Substitutions in a nanobody against a bacterial acylphosphatase

A tyrosine on a helix of the target, a bacterial acylphosphatase, was the landmark of the site studied here. Just before it came an arginine and a glutamate, and just after it a loop glycine, whose lack of a side chain leaves the backbone easy to approach. The binder was a nanobody of 124 residues. All structures and binding outcomes described here were computed, not measured.

Target sequence: MMRLEAKIKGVVQGVGYRFYTVRKAREYGLVGYVKNLPNGNVLVVAEGEKGLLEDFLNDLRIGPYGAHVSGVEVNWSERTEGFKDFTVAF

Starting nanobody: QVQLVESGGGMVQPGGSLRLSCAASGFTFSDYVMAWVRRAPGKGPEWVSTIIGSGSTTYYADSVKGRFTISRDNAKNTLYLQMNSLKPEDTALYYCARNVFGGNPFSPSGYAYWGQGTQVTVSS

Predicted complex (target, then binder):
């Protein structure tokens, strides 16, 4: 069980990125949250098995139609918060 | 209510093939990670293969890699396991299982909903 924190840079707010992220996380059975950051980036926090998280991260680099992902800052840890679902946070 | 009904098991000689099916109902099938788990006589459950909700990513236990293929048809709410090059050690009751969110998808403990199983027997 691992924790992924990903900061998504680019044209990623107002383009359906958070809804894309929730849909993808559910397809992998992951828990956590996604939220818009004040600086225009998107923060994704996800918990699950590392192999699934790596595949999920690849989908985050793509994003939905209309988004332009210019970079992703990735942090891994073994610390988990015990989320029960995957949600949009504010 | 979640229902999972496996079928396609049977008796086959070593080296043979079988295709298992699992009909799913009572939930939005495409939202869930699904797996095949097997239980050999006198043994505990063993994870076999896992597929994500979209069907685009699959995972296999080392003992079955290259011989088994998991797939799903989300339009038909059906999970499949194509089993080739079967060996006597593949003899088991094969279960279709639905993951719980946050569960370990590579362990039987990550699954809370199970079918009744379909028997696969590989014997001369």
């Amino acid at each position: 069980m691992m924790r992924l924190e990903a900061k998504i840079k680019g044209v990623v707010q107002g383009v359906g990125y958070r809804f894309y992220t929730v849909r993808k996380a559910r397809e992998y059975g992951l828990v956590g949250y996604v939220k818009n950051l004040p600086n225009g980036n998107v923060l994704v926090v996800a918990e699950g098995e590392k192999g699934l998280l790596e595949d999920f991260l690849n989908d985050l680099r793509i994003g939905p139609y209309g988004a332009h992902v210019s970079g992703v800052e990735v942090n891994w840890s073994e610390r988990t918060e015990g989320f029960k679902d995957f949600t949009v946070a504010f | 209510q979640v229902q999972l009904v496996e079928s396609g098991g049977g008796m086959v000689q070593p080296g043979g093939s079988l295709r298992l099916s699992c009909a799913a109902s009572g939930f939005t099938f495409s939202d869930y990670v699904m797996a095949w788990v097997r239980r050999a006589p006198g043994k505990g459950p063993e994870w076999v293969s896992t597929i994500i909700g979209s069907g685009s990513t699959t995972y296999y236990a080392d003992s079955v890699k290259g011989r088994f293929t998991i797939s799903r048809d989300n339009a038909k709410n059906t999970l499949y396991l194509q089993m080739n090059s079967l060996k006597p050690e593949d003899t088991a009751l094969y279960y279709c299982a639905r993951n719980v969110f946050g569960g370990n998808p590579f362990s039987p403990s990550g699954y809370a909903y199970w079918g009744q199983g379909t028997q696969v027997t590989v014997s001369s």

Residues are numbered sequentially along each chain, not by an antibody scheme. At the start, the binder's V33 in CDR1 and I52 in CDR2 rested against that tyrosine, target Y28. On either side of it the two backbones were hydrogen bonded, binder G53 to target E27 and binder G102 to target G29. Binder Y59, P105 and F106 gathered around target L52. Each mutant was made from the best design so far, the incumbent, and compared with it. Substitutions always refer to the binder.

Were the binder to take on Y59M and F101I, the prediction was a loss of binding. In CDR2, Y59 had leaned on target L52 and hydrogen bonded to target D55, while F101 in CDR3 had covered target R26 and G29. The mutant could not be placed reliably, so its contacts were unknown. Losing either aromatic ring may have mattered.

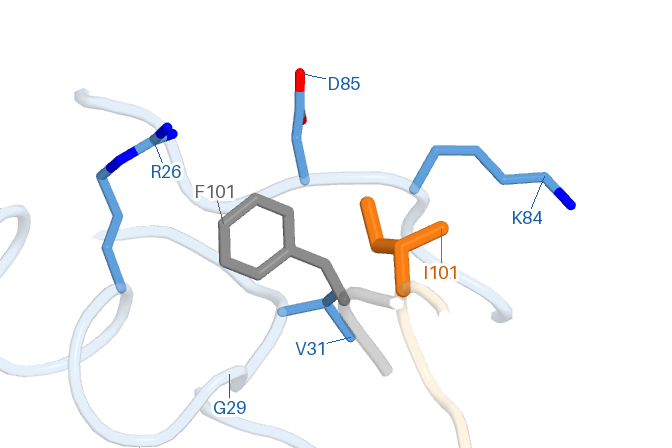
F101I is laid onto the incumbent's pose near target R26 and G29, with the old side chain gray, the new one orange and target residues blue. Throughout, dashed lines are the polar contacts of just the one model drawn; the text counts only contacts that most of the models share.

Set against the incumbent, the mutant with S54E and F101Q had far inferior predicted binding. S54 in CDR2 had touched target E27, where a second glutamate might be repelled. With no dependable pose, and F101 also replaced, the cause stayed open.

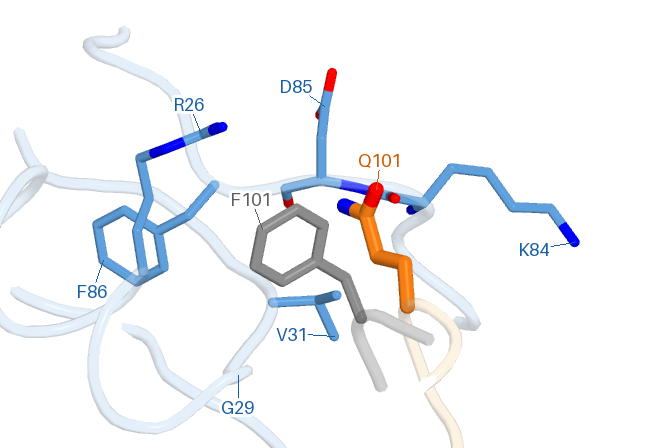
F101Q is overlaid on the incumbent's pose beside target R26, G29 and D85.

P105E looked, in the model, like a worse binder than the incumbent. This CDR3 proline had sat against target E49 and L52. No clear pose emerged, but glutamate plausibly loosened the loop and brought negative charge toward an acidic neighbour.

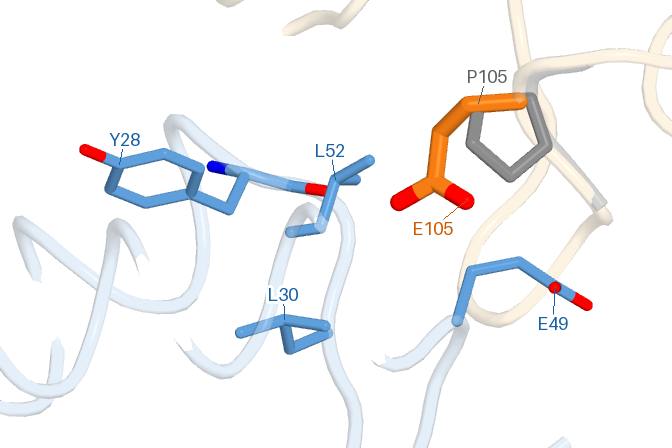
P105E is laid onto the incumbent's pose near target E49 and L52.

When introduced alone, S54I was predicted to impair binding. The small, polar serine had fitted beside target E27, and the mutant's placement was uncertain. A branched hydrocarbon may have been too bulky or too greasy for that charged spot.

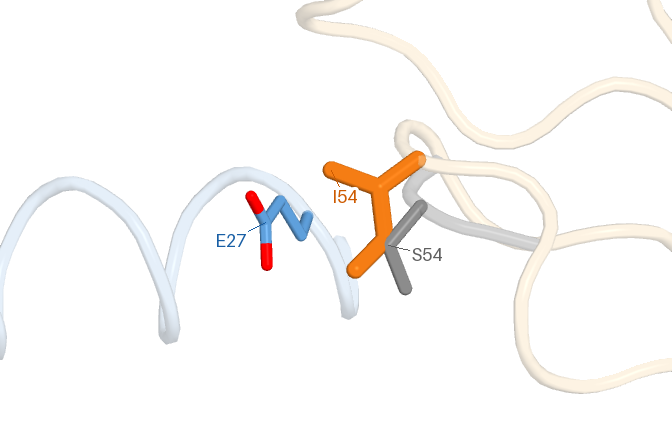
S54I is shown beside target E27.

For G102A with P105H, computed binding was much weaker than the incumbent's. The pair altered both the CDR3 glycine bonded to target G29 and the proline against target E49 and L52, and gave no trustworthy pose. Glycine permits unusual backbone angles and proline restricts them, so either substitution could have reshaped the loop.

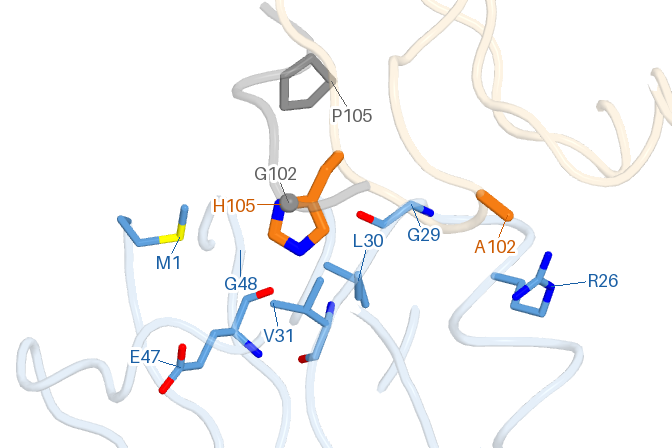
P105H and G102A are overlaid on the incumbent's pose near target G29, L30 and E47.

With G53I and S54T, the predicted binding outlook was strongly negative. Both original CDR2 residues had met target E27, the glycine through its backbone. New contacts could not be read, though adjacent branched side chains might well have obstructed so close an approach.

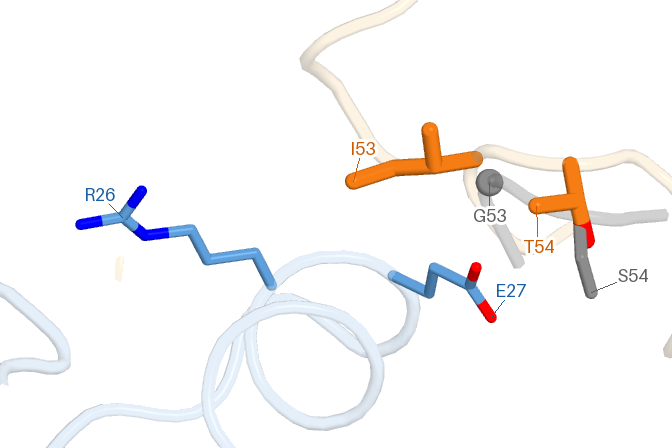
G53I and S54T are shown with target R26 and E27.

Had the binder adopted F106G, a loss of binding would have been expected. The CDR3 phenylalanine had lain on target L52, and the mutant found no settled position. Glycine presumably gave up that hydrophobic contact while making the loop floppier.

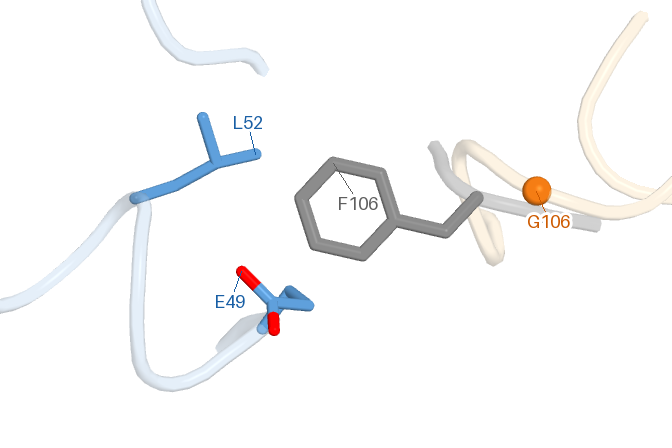
F106G is shown with target E49 and L52.

Compared with the incumbent, G102E with F106I was modelled as binding far less well. The backbone link to target G29 and the packing on target L52 were both at stake. Either might have suffered, but no reliable pose showed which.

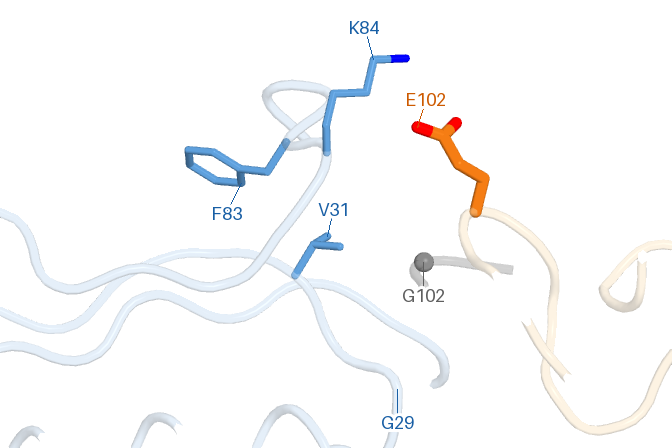
G102E is laid onto the incumbent's pose near target G29, V31 and K84.

F101R looked like a better binder in the prediction, and it replaced the starting design as incumbent. Phenylalanine had lain across target R26 and G29. Arginine gave up the G29 contact, kept the packing on R26 and added a hydrogen bond to the R26 backbone. This put two positive charges close together, ordinarily a cost. The new bond may have outweighed it, since arginine can pack with its long stem while donating hydrogen bonds from its tip.

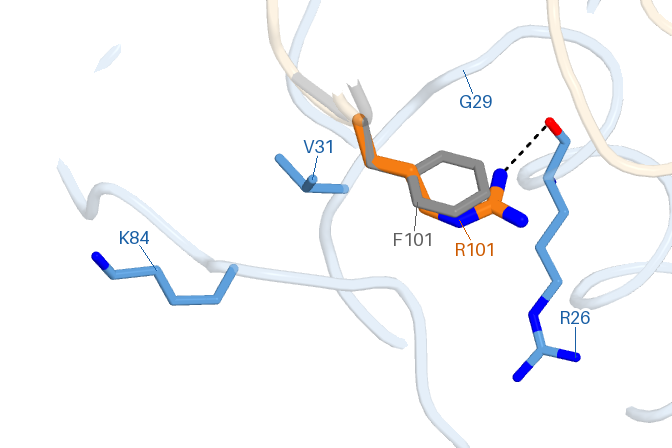
F101R is shown with target R26, G29, V31 and K84.

Introduced into this new incumbent, V33F severely impaired predicted binding. The valine had nestled against target Y28, and the mutant could not be positioned with confidence. Both side chains are hydrophobic, so size or shape was the likelier problem.

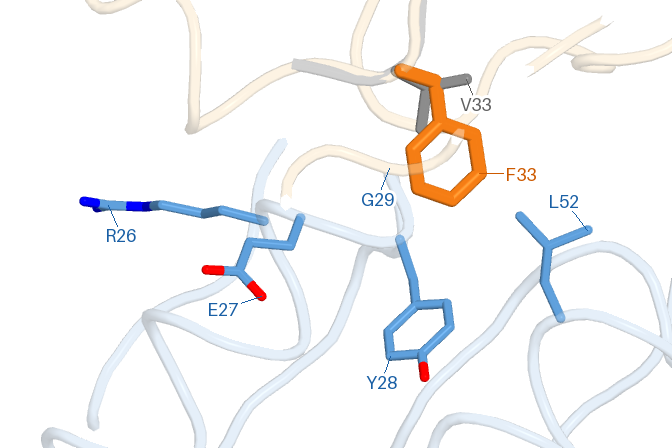
V33F is overlaid on the incumbent's pose near target Y28, G29 and L52.

The modelled binding of Y59E was much weaker than the incumbent's. Tyrosine had offered a ring to target L52 and a hydrogen bond to target D55. The new pose was unresolved, but glutamate would probably cover the leucine poorly and repel the aspartate.

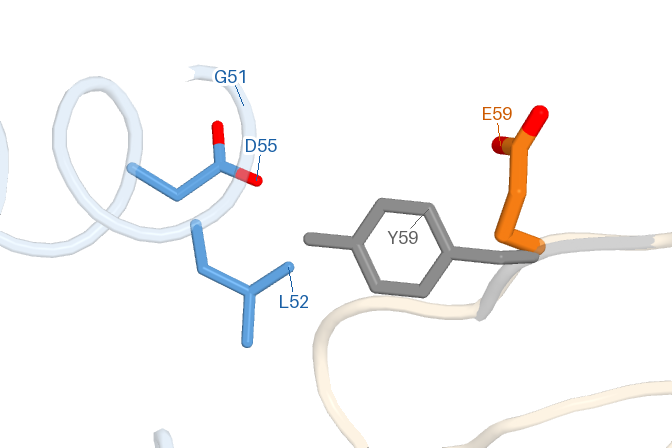
Y59E is laid onto the incumbent's pose beside target L52 and D55.

For Y32G with G53Y, the computed outlook was sharply negative. Y32 in CDR1 had made no lasting target contact, whereas G53 had bonded to the backbone of target E27. No credible pose resulted. A ring at position 53 may have crowded that bond, though removing Y32 could also have unsettled CDR1.

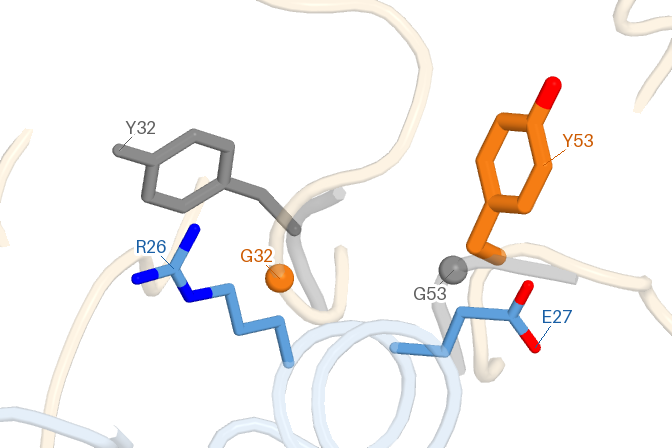
G53Y and Y32G are shown with target R26 and E27.

Giving the binder D31E and T57S brought a predicted improvement, and both were carried forward with F101R. In CDR1, D31 had only grazed target R26 and E27, but the longer glutamate packed against R26. In CDR2, T57 had brushed target Y28 and D55, and serine kept only the faint D55 contact. Meanwhile binder R101 lost its hydrogen bond to the target R26 backbone, settled onto target G29 and formed a salt bridge with target D85. Glutamate's reach toward a positive residue offered a plausible explanation, but neither substitution was tested alone.

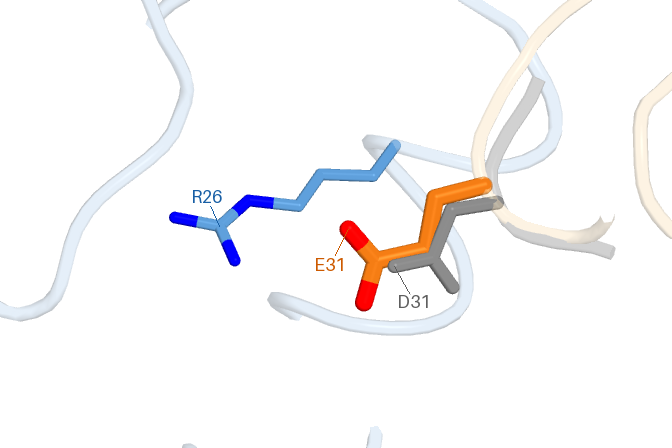
D31E is shown beside target R26.

Set against that incumbent, V33Y with F106G was far inferior in predicted binding. V33 had packed against target Y28, and F106 by now rested on target E49. The mutant had no convincing pose. Its result echoed the separate losses from a ring at position 33 and from F106G, so both may have contributed.

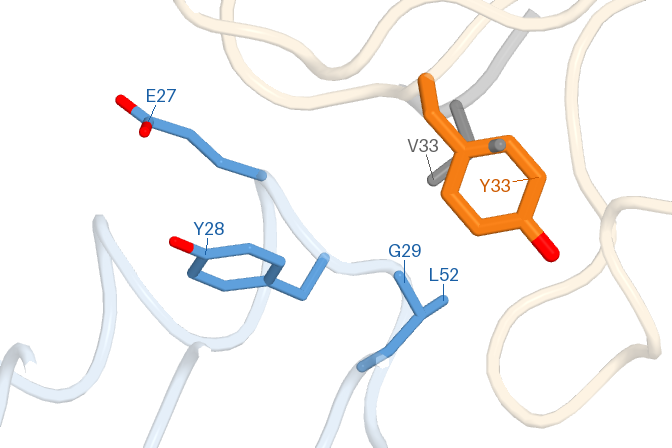
V33Y is shown with target E27, Y28, G29 and L52.

The mutant with N99H and G103A looked like a better binder in the model and became the incumbent. In CDR3, N99 had scarcely reached target G29, whereas histidine packed against it. G103 had lacked a steady contact, and alanine just brushed target M1. A flat ring may suit the exposed backbone of a glycine, and alanine may have steadied the loop, but the credit belonged to the pair.

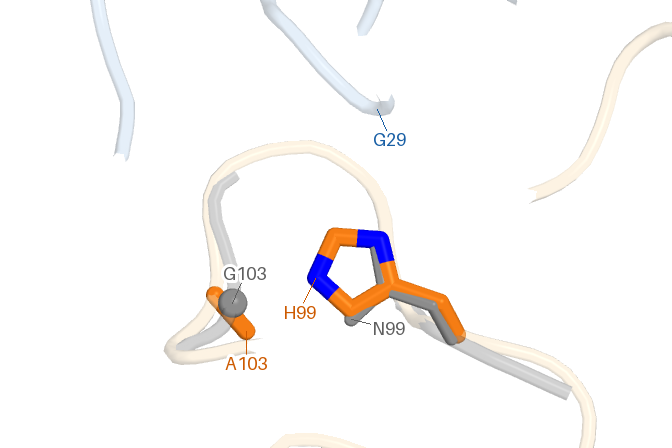
N99H and G103A are shown with target G29.

Introducing S30V and S57K had little effect on predicted binding, and the incumbent stayed. Position 30 in CDR1 skimmed target E27 before and after. Lysine turned a faint touch on target D55 into packing and a salt bridge, while binder R101 lost its contact with target G29. Gain and loss may have cancelled, and exposed salt bridges often earn little because both charges must shed water.

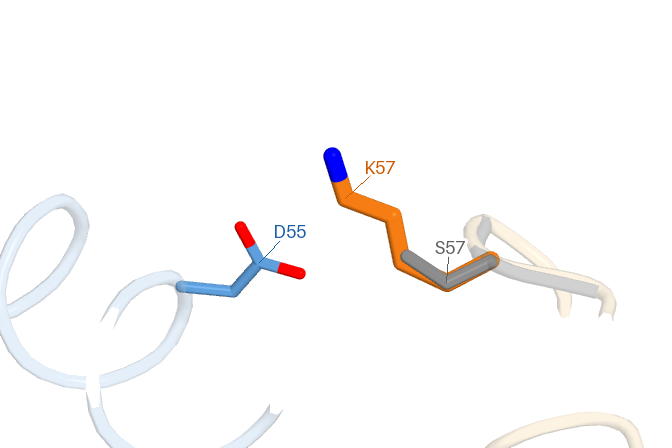
S57K is shown beside target D55.

For A103P with F106L, computed binding was far weaker than the incumbent's. Proline grazed target M1 as alanine had, leucine lay on target L52 where phenylalanine had met target E49, and binder E31 lost its packing on target R26. These modest shifts did not fully explain so large a drop, though proline may have strained CDR3.

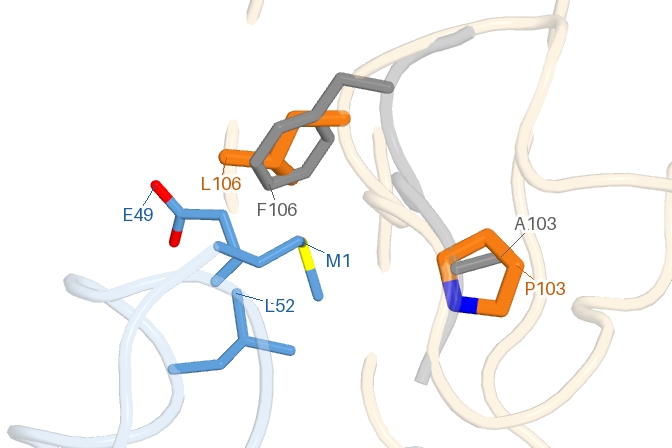
F106L and A103P are shown with target M1, E49 and L52.

With R101S and G102H, the predicted outlook was strongly negative. R101 had packed on target R26 and G29 and paired with target D85, while G102 had bonded to the target G29 backbone. The mutant could not be placed securely. Serine was probably too short to do arginine's work, and histidine may have disturbed the backbone bond.

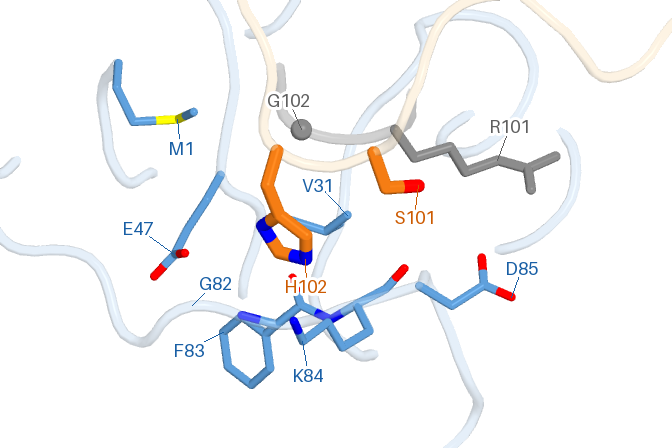
R101S and G102H are overlaid on the incumbent's pose near target V31, K84 and D85.

The best design overall carried D31E, T57S, N99H, F101R and G103A. Its predicted binding was far better than that of the start, and its interface was modelled with confidence.

Final nanobody: QVQLVESGGGMVQPGGSLRLSCAASGFTFSEYVMAWVRRAPGKGPEWVSTIIGSGSSTYYADSVKGRFTISRDNAKNTLYLQMNSLKPEDTALYYCARHVRGANPFSPSGYAYWGQGTQVTVSS

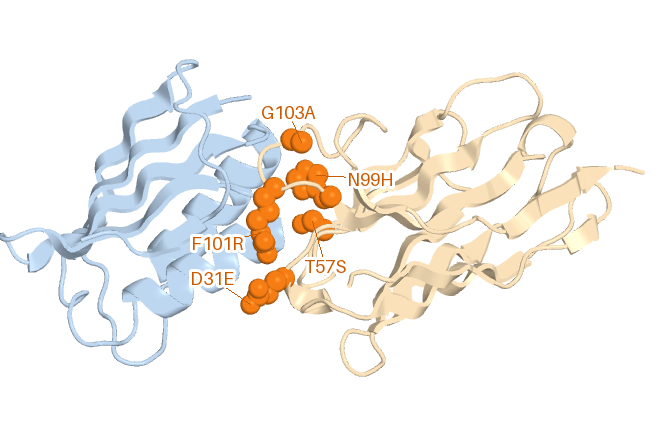
The whole final complex is shown with the target pale blue, the binder pale orange and the side chains that differ from the start as orange spheres.

The predictions favored a binder that kept V33 and I52 against target Y28, with glycines at 53 and 102 bonding to the backbones of target E27 and G29. Every mutant replacing either glycine fared far worse, although each also carried another substitution. They also favored keeping rings nearby: in the final model binder Y59 lay on target L52, binder P105 on target E49 and L52, and binder F106 on target E49.

Around that core, the predicted gains came with side chains able to reach target R26, G29 and D85. Arginine at 101 touched R26 and G29 and paired with D85, glutamate at 31 ended in a salt bridge with R26, and histidine at 99 covered G29. Only the arginine was shown to help on its own. The predictions argued against aromatic bulk at binder position 33, isoleucine at 54, glycine at 106, and glutamate at 59 or 105, next to the target's acidic D55 and E49.